# Side-chain preferences of a minibinder against a LysR substrate-binding domain

The target was a LysR substrate-binding domain-containing protein from Pseudomonadota, and the sequence used may represent a single domain of it. Its site combined a helical segment with neighbouring strands and loops, presenting hydrophobic side chains, charged groups and exposed backbone. The binder was a helical miniprotein of 78 residues. All structures and binding outcomes described here were computed predictions, and none was measured experimentally.

Target sequence: MSRGPSASLSRALCRAAEGAGTQVEIVTADATDWTSATFVGARHHIRLIAPASVALDSWLALLPMADIVVPGHVVAEISLVRSQAASHLPVEIGLSALTLAA

Starting binder sequence: SIMAMFREIFEAGSKKIEKLRKAGIAEGVSDEELMEKLARPSLTVAFFGKSEKEIDEIVESFMKYAKPALAELKAKKN

A model of the two together, with the target as the first chain:
């Protein structure tokens, strides 16, 4: 059914950011179905914003390796691009993730 | 420091590899190949603004650290 992992992934990312000492806001979250011979899943594209901080940068550097728990799924891949238009503006994060139904 | 960051990335990557193995994902891919593929995005973020060639060099340096460390983990399992 369409309870897809996208909302769960977004909530897990927000919780992980808080645990790392920062806060993120989900601006957009899109997912595209993904299927292989063995696995059923989705590729996610999530745009986040956050205040610039050392805690944010530390968290983002480890995020691709992080154990992000989404019940019933495995988060197999995370990659991201960090950008900031000016030092007084929020940091923008373009995140891509692959989830597989387990 | 760079070495402290390498250690943190390696430790997170080791835990990720273990999770993927338990889920039956990435069968037939060595731990070293998995570590490199998983670390590249983390290193790219950590060294924001570096060229692709510079990131390749950083990944190579990370793997000089990671390969012996992975071998030590396998040895401890015996």
């Amino acid at each position: 059914m369409s309870r897809g992992p996208s909302a769960s992934l977004s909530r897990a990312l927000c919780r992980a950011a808080e645990g790392a000492g920062t806060q993120v806001e989900i601006v957009t979250a899109d997912a595209t179905d993904w299927t292989s011979a063995t696995f059923v899943g989705a590729r996610h594209h999530i745009r986040l914003i956050a205040p610039a901080s050392v805690a944010l940068d530390s968290w983002l550097a480890l995020l691709p390796m992080a154990d992000i728990v989404v019940p019933g799924h495995v988060v197999a891949e995370i990659s991201l691009v960090r950008s900031q238009a000016a030092s007084h503006l929020p940091v923008e994060i373009g995140l891509s993730a692959l989830t597989l139904a387990a | 420091s760079i070495m402290a960051m390498f250690r943190e990335i390696f430790e997170a990557g080791s835990k990720k590899i273990e999770k993927l193995r338990k889920a039956g994902i990435a069968e037939g891919v060595s731990d070293e190949e998995l570590m490199e593929k998983l670390a590249r995005p983390s290193l790219t973020v950590a060294f924001f603004g570096k060229s692709e060639k510079e990131i390749d060099e950083i990944v190579e340096s990370f793997m000089k650290y990671a390969k012996p460390a992975l071998a030590e983990l396998k040895a401890k399992k015996n």

In the starting model, helix 1 of the binder ran past target L62, M65, D67, V75 and A76, and the following loop reached target F39, V74 and L100. Helix 2 lay against the target helix around A61 and the strand bearing S79 and L80. Each variant carried one or more swaps and was compared with the working design, the best design up to that point, from which it was made.

## The contact faces of helices 1 and 2

The S42→V variant was predicted to bind the target less tightly than the working design. Binder S42, in helix 2, had formed a hydrogen bond to the backbone of target A61, whereas the variant could not be placed reliably on the target. Valine has no hydroxyl, so loss of that bond was a plausible cause.

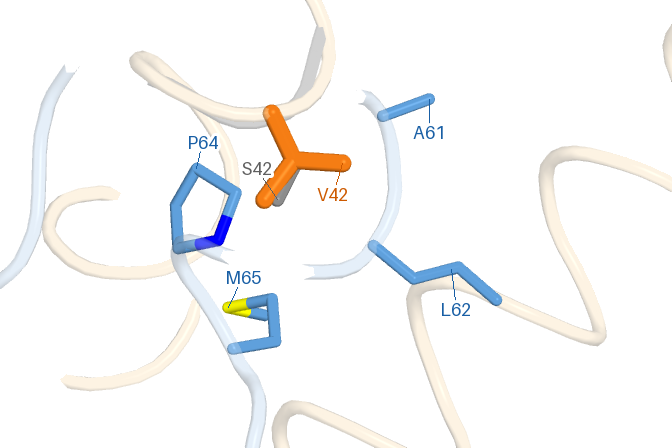
S42→V superimposed on the earlier pose, with the old side chain in gray, the new one in orange and target A61, L62, P64 and M65 in blue. Here and below, any dashes link polar atoms that lie close in one sampled model; only those that persist from model to model count as bonds in the text.

The L20→V swap rendered the binder less sticky toward the target in the model. Binder L20, in helix 1, had rested against target A76, and the position of its replacement was uncertain. Valine is also hydrophobic but is shorter, and it may have failed to reach so small a partner.

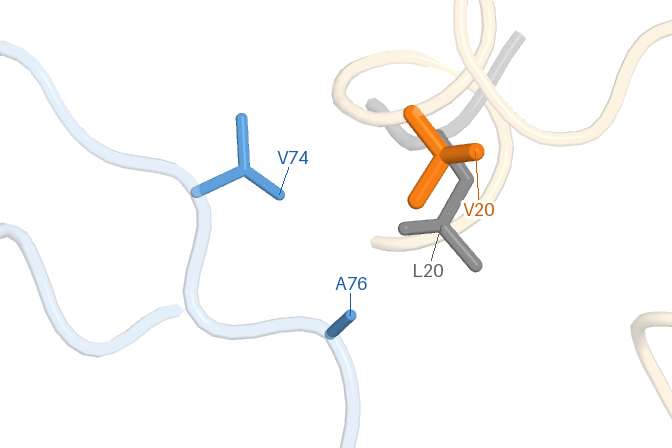
L20→V beside target V74 and A76.

For K19→Y, predicted binding showed a loss relative to the working design. Binder K19, also in helix 1, had made a salt bridge with target D67. No dependable arrangement emerged for the variant, but a neutral tyrosine could not have preserved the charge pairing, which probably mattered.

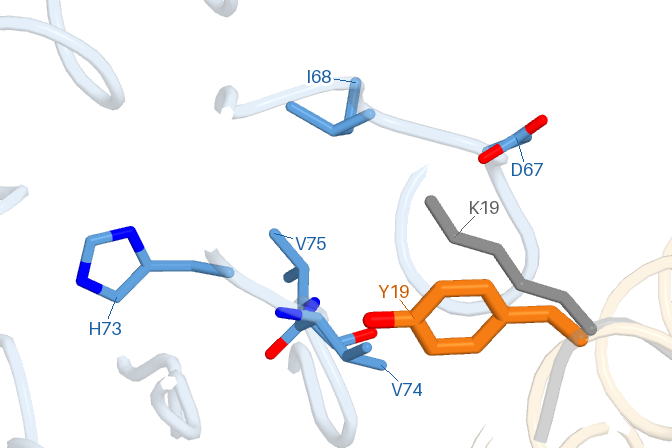
K19→Y overlaid on the earlier pose, near target D67, I68 and H73.

The S42→V + F48→L variant was expected to bind less tightly than the working design. Binder S42 had bonded to the target A61 backbone, and F48, in the loop after helix 2, had lain against target R82. The new contacts were unresolved. Since S42→V was unfavourable alone, the result said little about leucine at position 48.

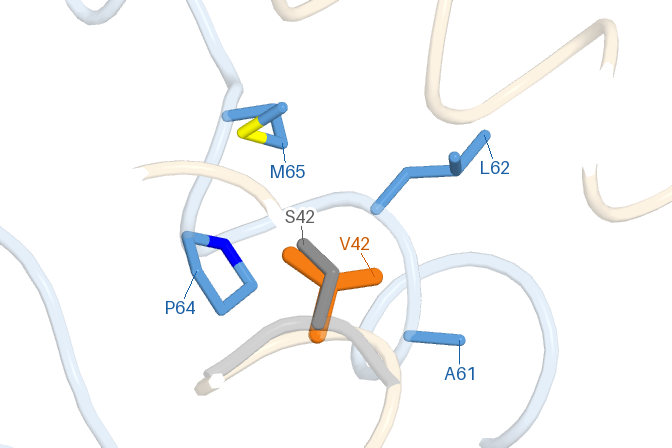
S42→V from the paired swap, set on the earlier pose beside target A61, L62, P64 and M65.

In the prediction, V45→F made the binder less sticky. Binder V45, in helix 2, had nestled among target L60, A61 and L80, while the variant had no well-defined placement. This hydrophobic patch at the meeting of helix and strand may have lacked room for an aromatic ring.

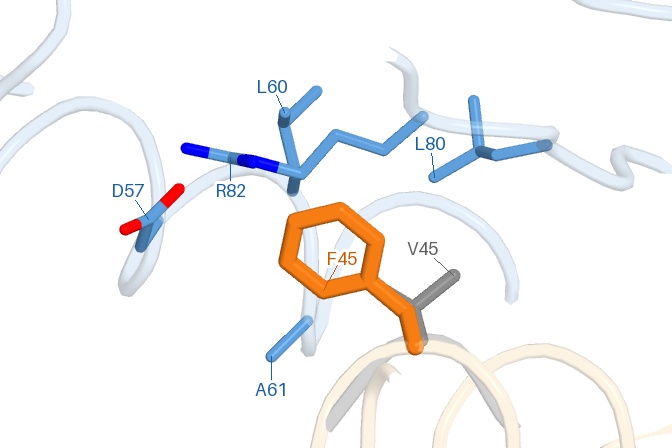
V45→F among target D57, L60, A61, L80 and R82.

When binding was computed for K22→A + S42→V, the result was a loss. Binder K22, in helix 1, had no lasting contact with the target, and the variant's binding geometry was uncertain. Removing that lysine did not make up for replacing the serine that had bonded to target A61.

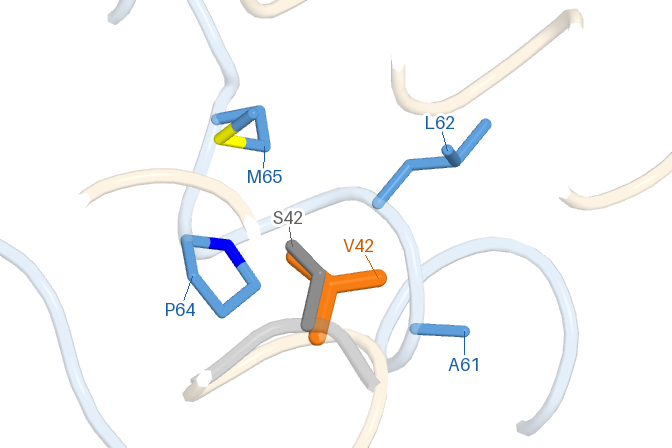
S42→V from the variant also carrying K22→A, overlaid on the earlier pose near target A61 and M65.

The I25→E + V45→F variant was predicted to hold the target less tightly than the working design. Binder I25, in the loop after helix 1, had sat against target F39, V74 and L100, and V45 against target L60, A61 and L80. Neither replacement could be located with confidence. A carboxylate would seem ill suited to the nonpolar surroundings of I25, but its effect could not be separated from that of V45→F.

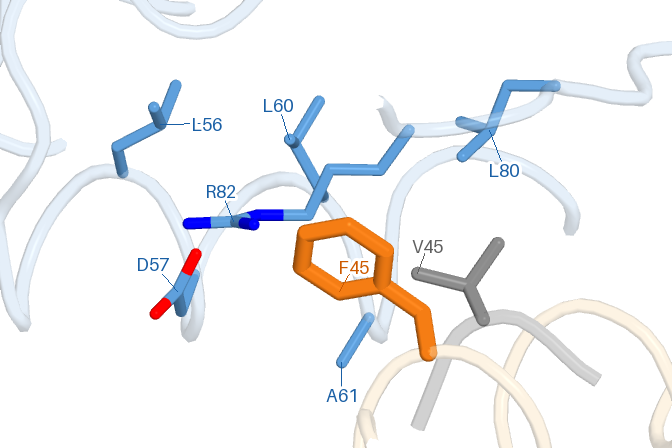
V45→F from the paired swap, with target L56, L60, A61 and L80.

The S42→A swap left the modelled binder less sticky toward the target. The serine's bond to target A61 gave way to an uncertain pose, as it had with valine. Because alanine is smaller than serine, crowding was an unlikely common explanation, and the missing hydroxyl fitted both results better.

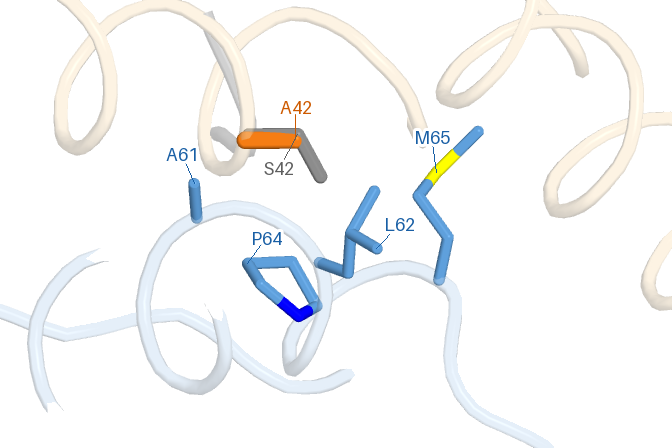
S42→A facing target A61, L62, P64 and M65.

For E8→M + K16→W, computed binding fell below that of the working design. In helix 1, binder E8 had leaned on target L62, and K16 had hydrogen-bonded to the backbone of target V75. The variant yielded no trustworthy contacts. A rigid indole would be a poor substitute for lysine's flexible reach, although either swap could have been responsible. The starting sequence thus remained the working design.

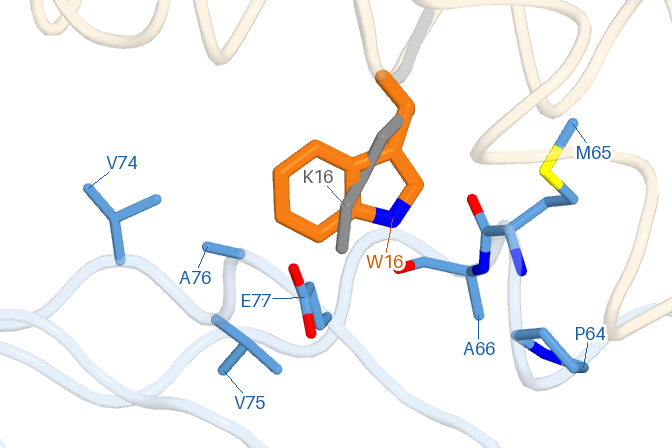
K16→W superimposed on the earlier pose, near target M65, V75, A76 and E77.

## The interface rim and helix 3

The A23→W + S61→Q variant was predicted to bind more tightly than the working design. Binder A23, late in helix 1, had only grazed target F39 and V74, whereas tryptophan lay against target V74 and A102. Binder position 61, in helix 3, made no persistent target contact as either serine or glutamine. Added nonpolar contact at the rim offered one explanation, but neither swap was tested alone. Both were carried forward.

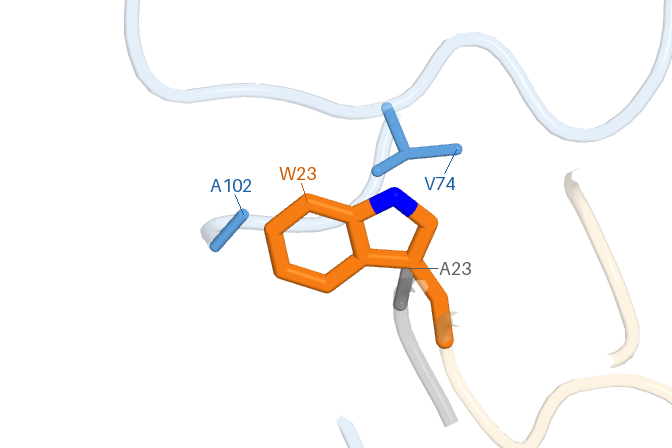
A23→W beside target V74 and A102.

## The backbone contacts and the surface around target M65

Applied to this new working design, S42→V made the binder much less sticky in the model. Binder S42 had still been bonded to the target A61 backbone, and with valine no convincing complex formed. The swaps at binder positions 23 and 61 had apparently not relieved the dependence on this hydroxyl.

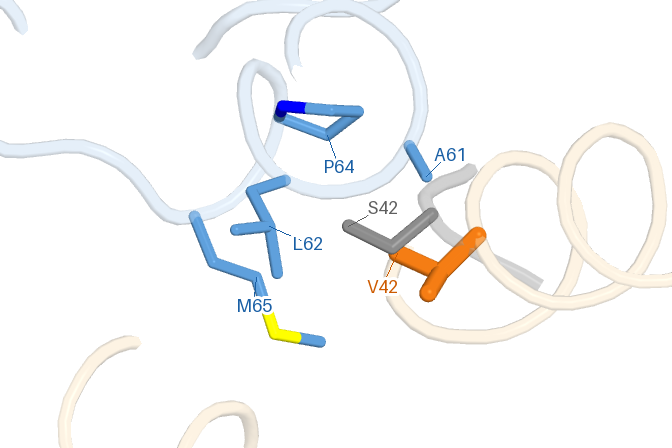
S42→V next to target A61, L62, P64 and M65.

Binding was next modelled for K16→T + W23→A, and the result was a large loss. Binder K16 had bonded to the target V75 backbone and W23 had covered target V74 and A102, but the variant's contacts could not be assigned. Threonine can donate a hydrogen bond, yet may have been too short to make this one. The share owed to each swap was unknown.

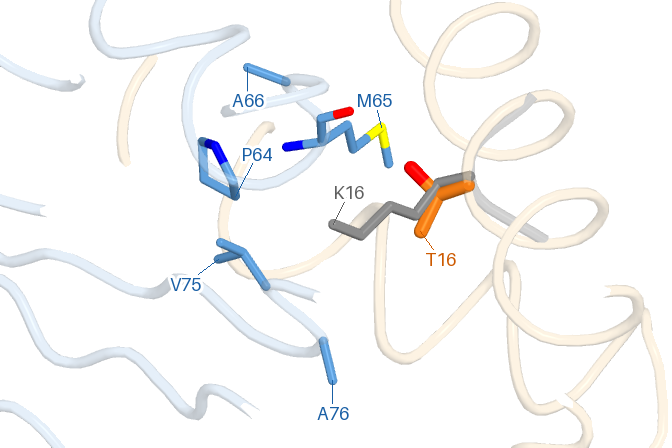
K16→T laid over the earlier pose, with target M65, A66, V75 and A76.

The G13→I variant was expected to bind far less tightly than the working design. Binder G13, in helix 1, had just brushed target M65, and the isoleucine variant found no clear seat on the target. Glycine may have left space needed by the methionine or by the binder's own helices, which a branched side chain would fill.

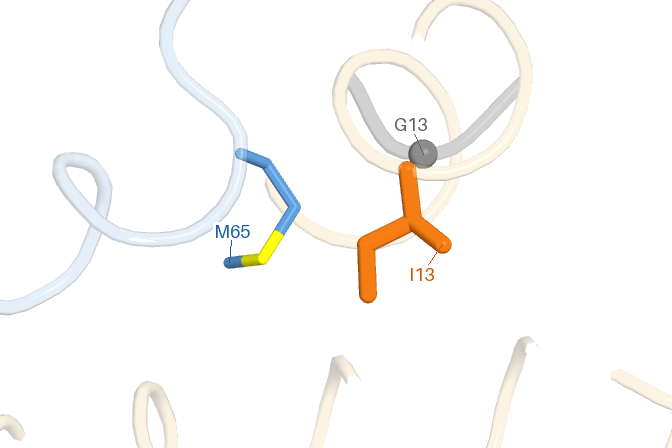
G13→I beside target M65.

Together, I9→T + A46→I rendered the binder much less sticky in the prediction. Binder I9, in helix 1, had made glancing contact with target L62 and M65, as had A46, in helix 2, with target A61. The new geometry was unreliable. Lost hydrophobic surface at position 9 and excess bulk at position 46 were both possible causes, and such light contacts did not distinguish them.

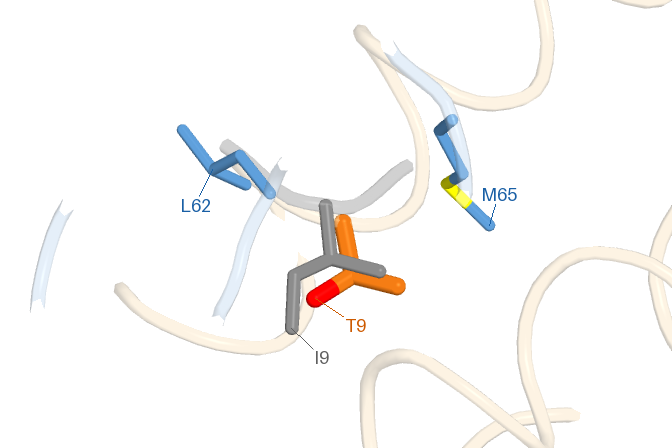
I9→T near target L62 and M65.

For K16→L, predicted binding dropped sharply relative to the working design. Binder K16 had reached the backbone of target V75, while the leucine variant could not be positioned with any certainty. Leucine retains aliphatic character but has no side-chain donor. Taken with the tryptophan and threonine variants, this single swap suggested a need for a long, flexible side chain ending in an amine.

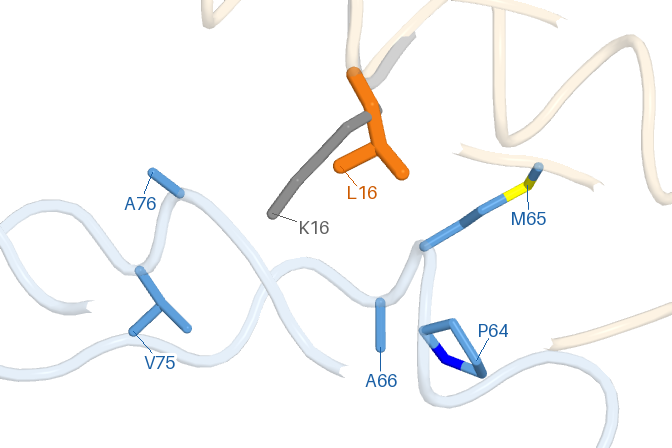
K16→L overlaid on the earlier pose, near target M65, A66, V75 and A76.

The S42→I + Q61→D variant was predicted to bind much more weakly than the working design. Binder S42 had supplied the bond to target A61, binder Q61 had no regular partner on the target, and the variant's pose was ill defined. Isoleucine lacks a hydroxyl, like valine and alanine, so the same explanation could apply, although a contribution from the aspartate was not excluded.

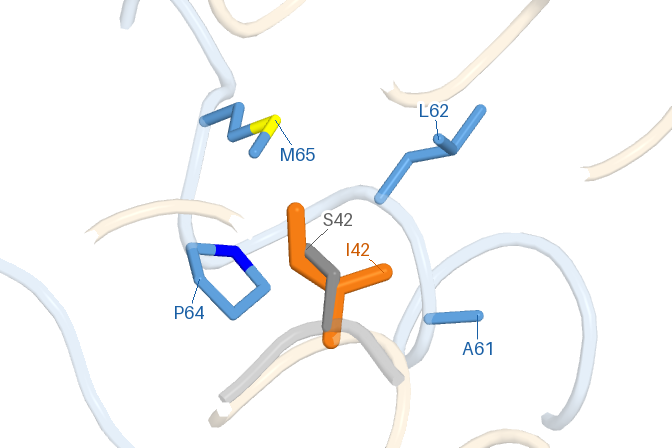
S42→I set on the earlier pose, beside target A61, L62, P64 and M65.

## The periphery of the interface

The W23→A + L73→K pair made the modelled binder stickier toward the target. Binder position 23 gave up its packing against target V74 and A102 and returned to skimming target F39 and V74. Binder position 73, in helix 3, had no sustained target contact before or after, so the contacts did not explain the gain. Both swaps were carried forward. The working design now differed from the start only by S61→Q + L73→K, showing that the tryptophan was not required for a predicted improvement.

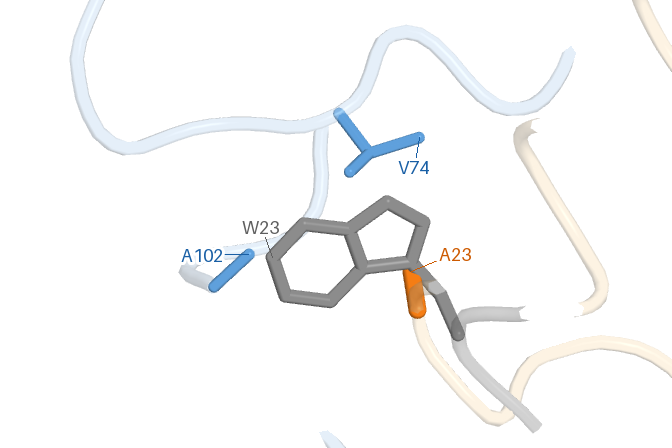
W23→A with target V74 and A102.

When binding was computed for K50→A, the result was a large loss. Binder K50, in the loop after helix 2, had not engaged the target in any consistent way, yet the alanine variant lacked a credible pose. Direct contacts offered no explanation, and an effect on loop shape or overall charge remained conjecture.

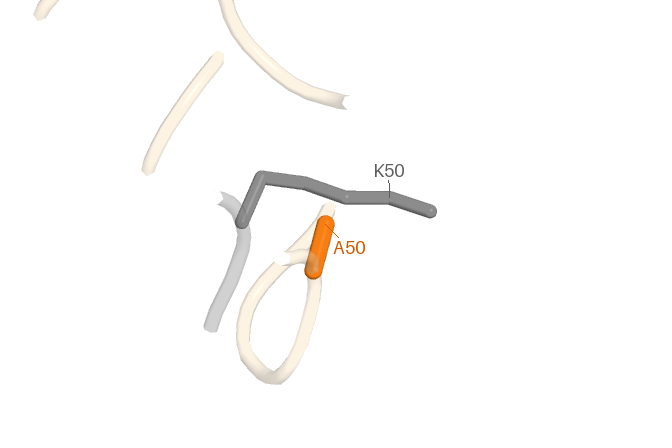
K50→A, with no target residue near enough to be drawn.

## Helix 2 and the adjoining target strand

The P41→K variant was predicted to bind far more tightly than the working design. Binder P41, in helix 2, had rested on target P64 and S79. Lysine kept the P64 contact, gave up S79 and formed a salt bridge with target E77, while binder K16 gained packing against target M65. Lysine probably suited the position because its aliphatic stem could lie along the target proline while its amine reached the carboxylate. Removing a proline from the helix may also have helped. The swap was retained.

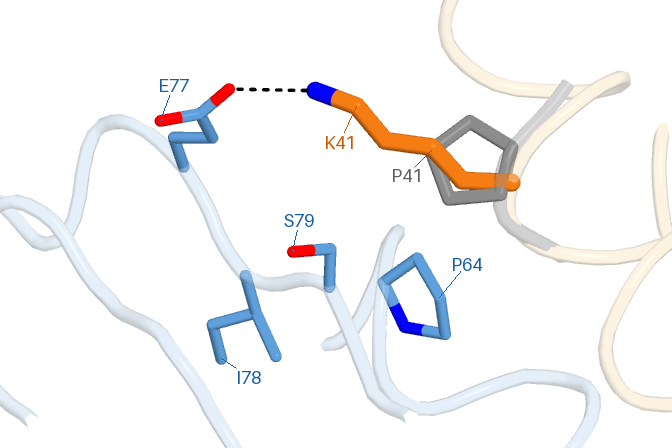
P41→K beside target P64, E77, I78 and S79.

## The interface as a whole

The best design overall carried P41→K + S61→Q + L73→K. It was predicted to bind far better than the starting design, and its interface was modelled with confidence.

Final binder sequence: SIMAMFREIFEAGSKKIEKLRKAGIAEGVSDEELMEKLARKSLTVAFFGKSEKEIDEIVEQFMKYAKPALAEKKAKKN

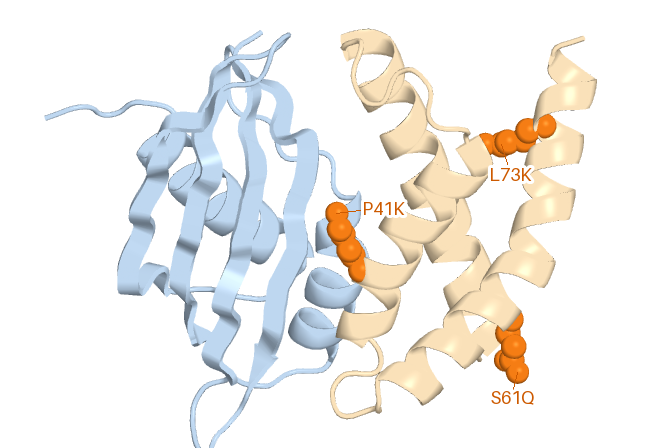
The whole final complex, with the target in pale blue, the binder in pale orange and the side chains that differ from the start as orange spheres.

The predictions favoured a binder with four polar anchors. Serine at position 42 bonded to the backbone of target A61, and lysine at position 16 to that of target V75, while lysines at positions 19 and 41 paired with target D67 and E77, respectively. Around these anchors, the preferred design relied on closely fitted packing: binder I9, A12, K16 and L38 against target M65, leucine at position 20 against target A76, isoleucine at position 25 against target F39, V74 and L100, and a compact valine at position 45 against target L60, A61 and L80. Binder E8 and F48 added contacts with target L62 and R82. Of the nonpolar side chains in this set, only L20 and V45 were tested individually.

The predictions argued against removing the hydroxyl at binder position 42, replacing the lysines at 16 and 19, shortening the side chain at 20, or adding bulk at 13 and 45. A large aromatic residue at 23 was dispensable. They also favoured keeping binder K50 and carrying Q61 together with K73, although no direct contact with the target accounted for those preferences.